# Shaping a nanobody against NapF

The target is NapF, a ferredoxin-type protein from Terasakiella, and the sequence used here may cover just one domain. The binding site combines a short helical stretch with several loops, mixing charged side chains with nonpolar patches.

Target sequence: MRNEVSRRTMLFGHSGLSGQDDVIRPPWSLKRDAFAKKCTGCGECVTACPENILKIDERKLAKVDFSKGECTFCRDCVASCRDGALVMLDPETPWSLSISIEGKCLAMKGIECRACDDQCEPRAIRFRLTAGAVAVPQLDQHQCTGCGACVSVCPSEAIVIKPELNEEGE

Starting nanobody (VHH): QVQLQESGGGLVQPGGSLRLSCAASGDISSINSIGWYRQSPGKQRELVATIRKDGGSVHVYSVKGRFTISRENAKNAWYLQMNSLKPEDTGVYYCHAQYRYGGSSWGQGTQVTVSS

Every structure and outcome below is computed, and none is measured. Residues are numbered sequentially along each chain, with no antibody numbering scheme.

In the starting model, the binder's CDR1 loop hydrogen-bonds to target Arg75, while CDR2 forms a salt bridge with target Asp76. CDR3 reaches target Phe73, Glu92 and Glu121, and framework residues rest against the helix and a nearby loop. Each trial mutates the running best and is judged against it.

## 1. What do Gln98Met, Tyr99Leu and Tyr101Arg do together?

Prediction: These CDR3 mutations come out ahead and become part of the running best.

Gln98 lies against target Phe73, whereas the flexible, nonpolar Met98 settles against target Trp28 and Arg75. Arg101 trades the tyrosine's packing with target Glu121 and Pro122 for a hydrogen bond to the Glu121 backbone, despite approaching the target's positive Arg123. Position 99 has no lasting contact in either form. Better nonpolar packing may help, but this trial cannot divide the credit.

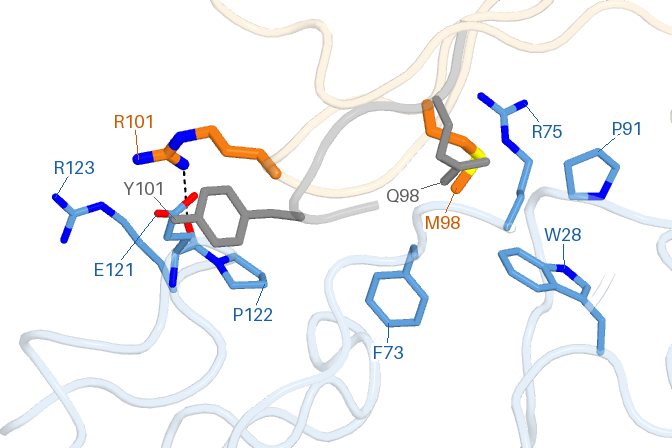
Tyr101Arg and Gln98Met, with old side chains in gray, new ones in orange, and target residues including Trp28, Arg75 and Glu121 in blue. Throughout, dashed lines are the polar contacts of just the one model drawn; only those that persist from model to model count as bonds in the text.

## 2. How does Ser104Asp fare?

Prediction: Ser104Asp is predicted to destabilize the complex, so the serine stays.

In CDR3, Ser104 hydrogen-bonds to target Glu92 through both backbone and side chain. Aspartate loses these bonds and puts one negative charge beside another, a likely source of repulsion.

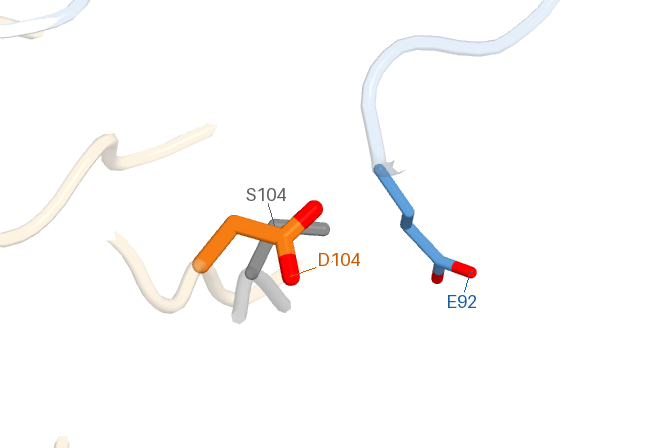
Ser104Asp beside target Glu92.

## 3. What follows from Ile34Tyr and Arg52Glu?

Prediction: The pair brings a large predicted loss and is dropped.

Arg52 in CDR2 lies against target Pro50 and Cys74 and forms the salt bridge with Asp76, while Ile34 in CDR1 only grazes target Arg75. The variant cannot be placed reliably, so its contacts are unknown. Glutamate could repel target Asp76, and the bulky tyrosine could also disturb the binder's own packing.

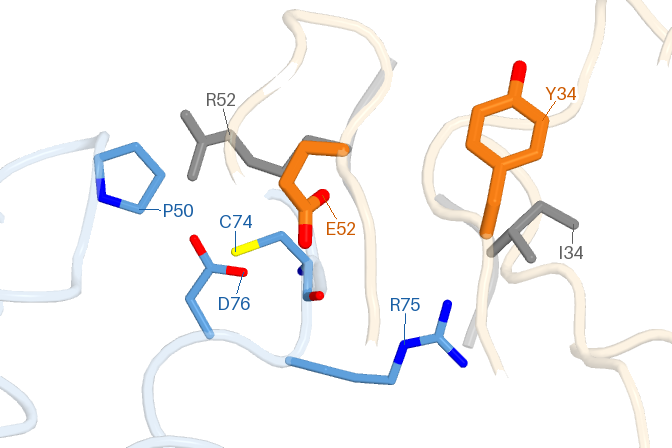
Arg52Glu and Ile34Tyr laid onto the earlier design's pose, near target Pro50, Cys74, Arg75 and Asp76.

## 4. What is the effect of His96Tyr with Met98Thr?

Prediction: This combination falls far behind in the prediction and is not kept.

In CDR3, His96 hydrogen-bonds to target Arg75 and rests against Pro91, while tyrosine simply leans on Arg75. Thr98 supplies its own hydrogen bond to that arginine and meets target Phe73, but gives up the methionine's contact with Trp28. The new polar bond appears to be poor compensation for the original fit.

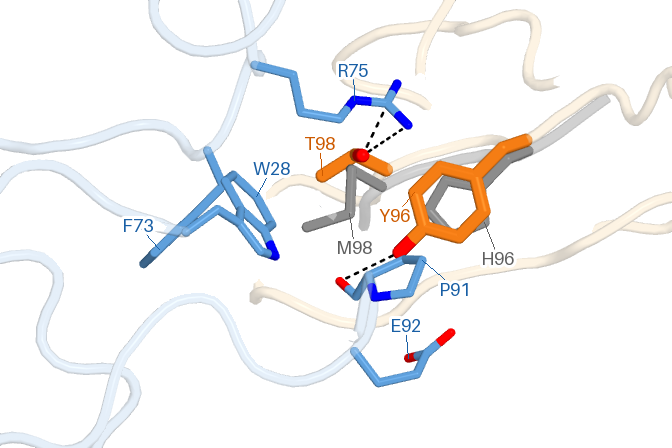
Met98Thr and His96Tyr among target Trp28, Phe73, Arg75 and Pro91.

## 5. What happens with Met98Gln and Arg101Tyr?

Prediction: Restoring these two starting residues is predicted to be strongly deleterious, and the running best stands.

Gln98 returns to target Phe73, leaving Trp28 and Arg75. Tyr101 touches target Glu121 but lacks the hydrogen bond to its backbone. Because binder Leu99 is still present, the gain in trial 1 probably comes from Met98, Arg101 or both.

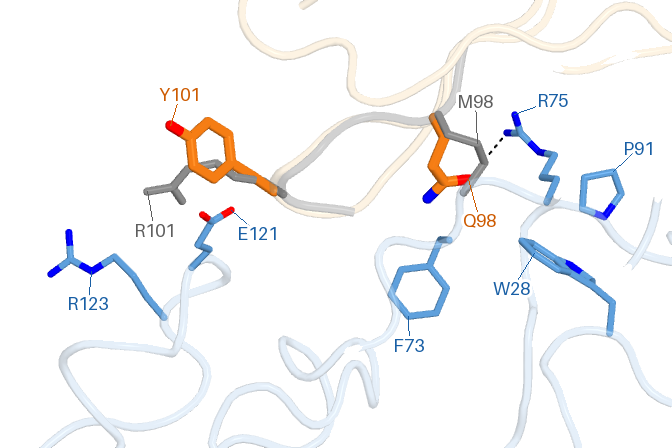
Met98Gln and Arg101Tyr with target Trp28, Phe73, Arg75 and Glu121.

## 6. How does the complex respond to Ser33Asp?

Prediction: Ser33Asp is a predicted loss and is set aside.

Ser33 in CDR1 hydrogen-bonds to target Arg75 through backbone and side chain. Aspartate keeps the backbone bond, forms a salt bridge with Arg75 and touches target Cys74. Meanwhile, binder Thr50 shifts its hydrogen bonding from target Cys74 and Arg75 to Asp76. These contacts do not readily explain the loss, though stripping water from a carboxylate can cost more than a salt bridge repays.

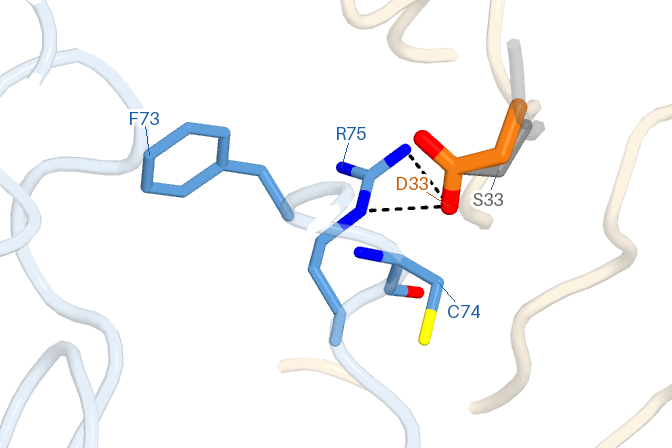
Ser33Asp next to target Phe73, Cys74 and Arg75.

## 7. What does Gly103Arg change?

Prediction: Gly103Arg is predicted to stabilize the complex and joins the running best.

Glycine and arginine alike only brush target Glu92 from this CDR3 position. Among the shifts elsewhere, binder Arg101 gains a backbone hydrogen bond to target Glu121 and packing against Pro122, while binder Asn32 loses its bond to target Thr72. The benefit may be indirect: replacing glycine restricts the loop, and a positive charge could suit the acidic surroundings.

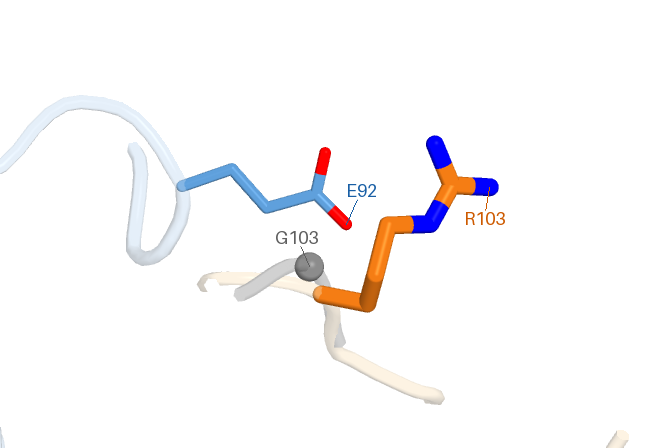
Gly103Arg near target Glu92.

## 8. Where do Arg52Lys and Arg103Ser leave the design?

Prediction: They leave it far behind in the prediction, so both arginines remain.

No dependable binding arrangement emerges. Lysine retains the charge at binder position 52 but lacks arginine's flat guanidinium group, which may matter against target Pro50, Cys74 and Asp76. Ser103 also removes the arginine just gained near target Glu92, so neither mutation can take the blame alone.

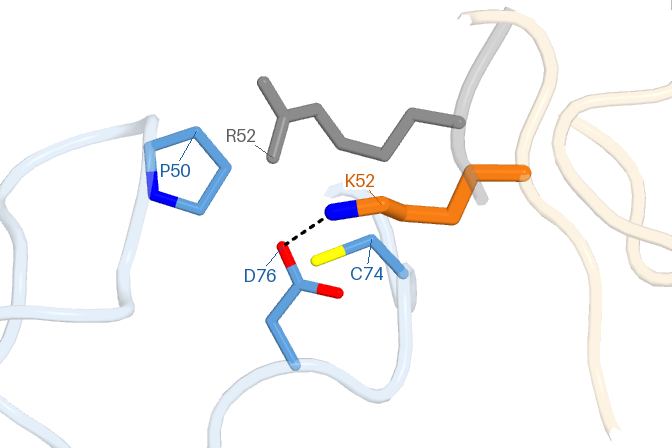
Arg52Lys with target Pro50, Cys74 and Asp76.

## 9. What comes of Gly35Ser and Arg103Leu?

Prediction: Together they are predicted to destabilize the complex severely, and neither is kept.

Leu103 packs against target Glu121 and Pro122, where the arginine only skimmed Glu92. Ser35 in CDR1, like the glycine, hardly meets the target. However, binder Ser33 loses its hydrogen bonds to target Arg75, and binder Thr50 its bond to Asp76. New contacts at the edge may be coming at the expense of the center.

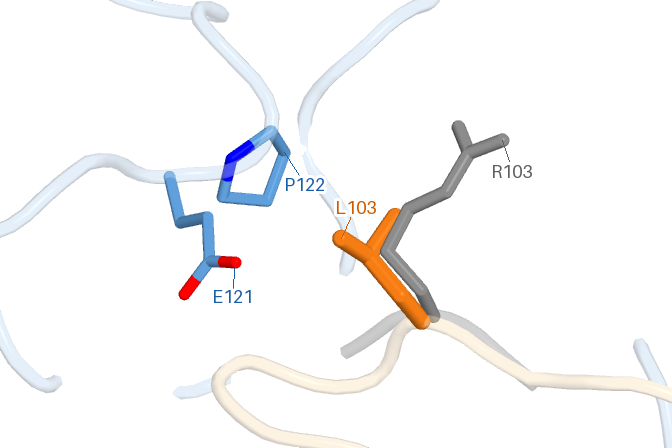
Arg103Leu near target Glu121 and Pro122, with the old binder laid onto the new pose.

## 10. How does Arg100Leu compare?

Prediction: Arg100Leu is predicted to be neutral, leaving the running best as it is.

Either side chain at this CDR3 position lies against target Glu121, which suggests the charge contributes little. Elsewhere, binder Asn32 regains its bond to the target Thr72 backbone, while binder Met98 loses contact with target Trp28.

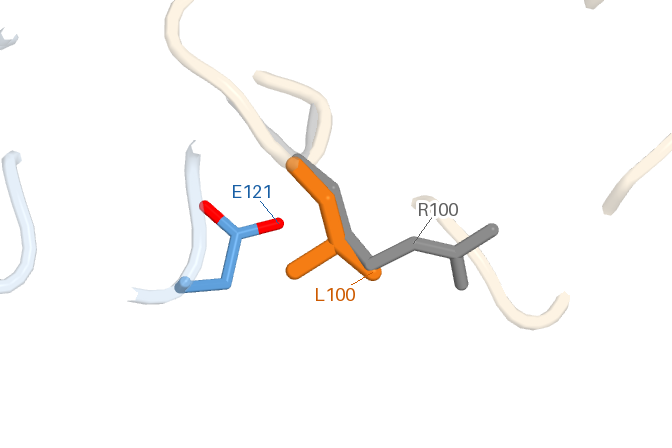
Arg100Leu beside target Glu121.

## 11. What do Arg52Ile, His59Phe and Ser104Asn bring?

Prediction: The trio brings a steep predicted loss and is discarded.

The variant's position on the target is too uncertain to read. Isoleucine cannot reproduce the arginine's salt bridge to target Asp76, and asparagine may fit target Glu92 less well than serine. His59 in CDR2 has only a glancing contact with target Ala79, but an effect from replacing it cannot be excluded.

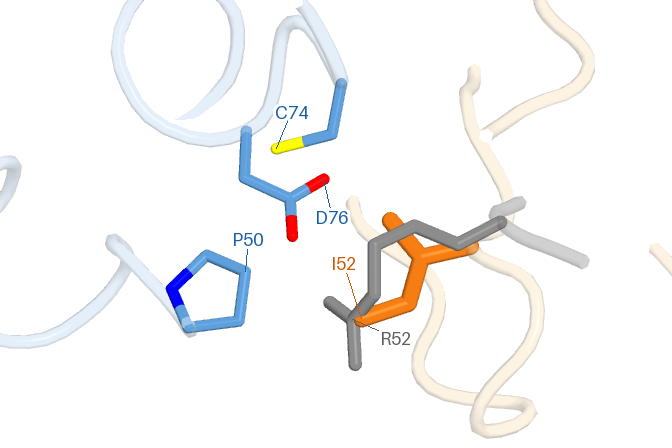
Arg52Ile with target Pro50, Cys74 and Asp76.

## 12. How do Arg100Asn and Gly102Val fare?

Prediction: This CDR3 pair is predicted to be beneficial, and both mutations are carried forward.

Gly102 scarcely reaches target Glu92 and Thr145, whereas valine nestles against both, along with Phe73 and Pro94. Asn100 retains only a trace of the arginine's contact with target Glu121. A compact nonpolar side chain filling unused space is the likelier explanation, although valine is never tested alone.

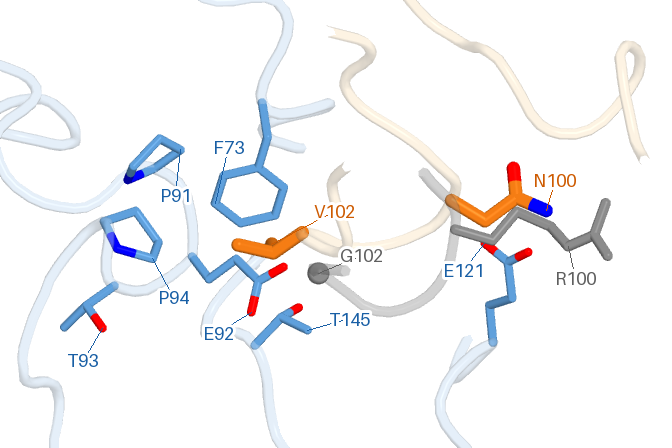
Gly102Val and Arg100Asn with target Phe73, Glu92, Pro94, Glu121 and Thr145.

## 13. What happens with Arg52Tyr and Ser104Tyr?

Prediction: The two tyrosines come out far behind in the prediction and are dropped.

The model offers no trustworthy placement for this variant. Tyrosine at binder position 52 has no positive charge for target Asp76, and at 104 a large ring replaces the small serine bonded to target Glu92. Either change could be responsible.

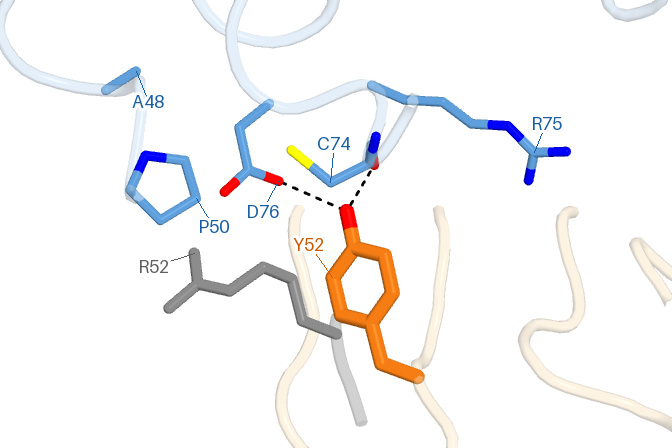
Arg52Tyr among target Ala48, Pro50, Cys74, Arg75 and Asp76.

## 14. What is the effect of Arg52Val with Val102Phe?

Prediction: A large predicted loss follows, and the running best is unchanged.

Again, the new contacts cannot be assigned with confidence. Val52 is short and uncharged, so it cannot form the salt bridge with target Asp76. Phe102 may also be too large for the space that valine occupies between target Phe73, Pro94 and Thr145.

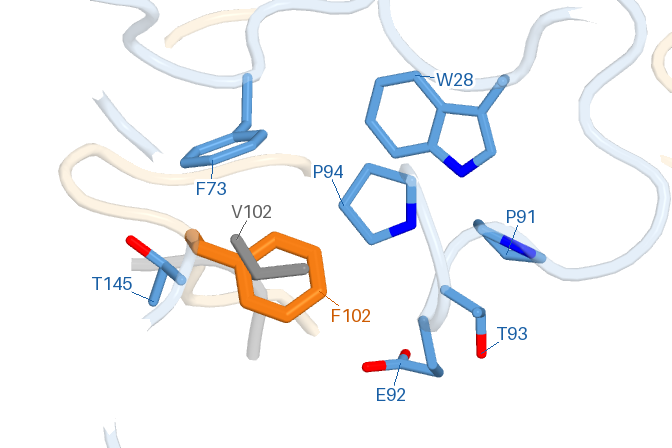
Val102Phe among target Phe73, Glu92, Pro94 and Thr145.

## 15. What does Ser104Arg do?

Prediction: Ser104Arg is predicted to be strongly deleterious, so serine is retained.

Arginine forms a salt bridge with target Glu92 but loses the serine's hydrogen bonds. Despite some contacts gained outside CDR3, binder His96, Arg101 and Val102 part from target Pro91, Pro122 and Phe73, respectively. Since aspartate also loses here, small size and hydrogen-bond geometry seem to matter more than charge pairing.

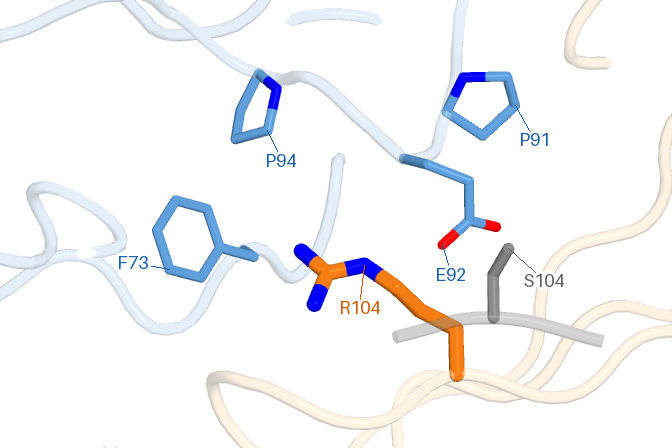
Ser104Arg with target Phe73, Pro91, Glu92 and Pro94.

## 16. How do His96Trp and Met98Val compare?

Prediction: The pair is predicted to destabilize the complex greatly and is not adopted.

Both new residues touch target Arg75, but the histidine's hydrogen bond disappears, as does their packing with target Trp28 and Pro91. Binder Ser33 also loses its bonds to Arg75. Tryptophan may crowd this region, while valine probably lacks methionine's reach.

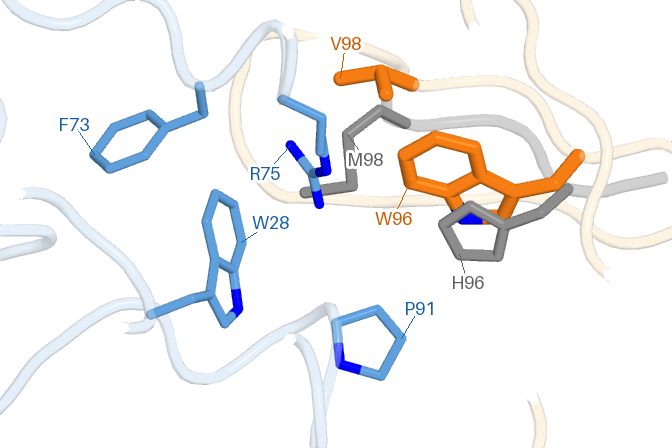
Met98Val and His96Trp among target Trp28, Phe73, Arg75 and Pro91.

## 17. What follows from Ile34Val and Gly35Ala?

Prediction: These CDR1 mutations come out about level in the prediction and are not carried forward.

Both positions only graze target Arg75, before and after. Binder Thr50 moves its hydrogen bond from target Asp76 to the Cys74 backbone while resting against Asp76. Such modest changes in size appear to be tolerated.

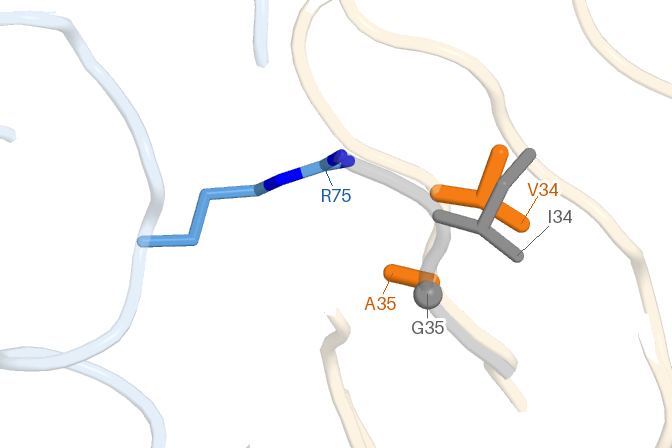
Ile34Val and Gly35Ala near target Arg75.

## The resulting design

The overall best comes from trial 12 and carries Gln98Met, Tyr99Leu, Arg100Asn, Tyr101Arg, Gly102Val and Gly103Arg, all in CDR3. It comes out far ahead of the start in the prediction, with a confidently modelled interface.

Final sequence: QVQLQESGGGLVQPGGSLRLSCAASGDISSINSIGWYRQSPGKQRELVATIRKDGGSVHVYSVKGRFTISRENAKNAWYLQMNSLKPEDTGVYYCHAMLNRVRSSWGQGTQVTVSS

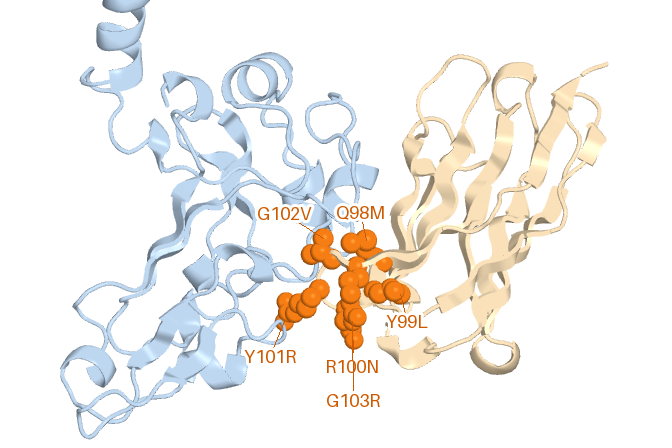
The whole final complex, with the target in pale blue, the binder in pale orange and side chains that differ from the start as orange spheres.

## What NapF wants from a binder

The predictions favor a well-fitted polar center, with binder Ser33 and His96 bonding to target Arg75, and binder Thr50 and Arg52 engaging Asp76. Every variant that replaces Arg52 loses a reliable pose, though each also carries other mutations. Around this center, binder Leu47, Val58 and Val60 cover the target helix near Ala79, while the framework aromatics Tyr37, Tyr61 and Trp106 meet target Met88, Arg82 and Pro91.

In CDR3, the favored combination has a long, flexible nonpolar residue at 98 reaching target Trp28, arginine at 101 forming a salt bridge with target Glu121, and a compact nonpolar residue at 102 beside target Phe73 and Pro94. Arginine is favored at 103 despite little direct contact, and serine at 104 for its hydrogen bonds to target Glu92. Position 100 appears more permissive.

The predictions disfavor either charge tried at binder position 104, and larger rings at 96 paired with shorter residues at 98. They also caution against judging a mutation by a new salt bridge, since Ser33Asp and Ser104Arg each create one and still fall behind. What they favor is added CDR3 packing that preserves the hydrogen bonds from binder Ser33 and Ser104 to target Arg75 and Glu92.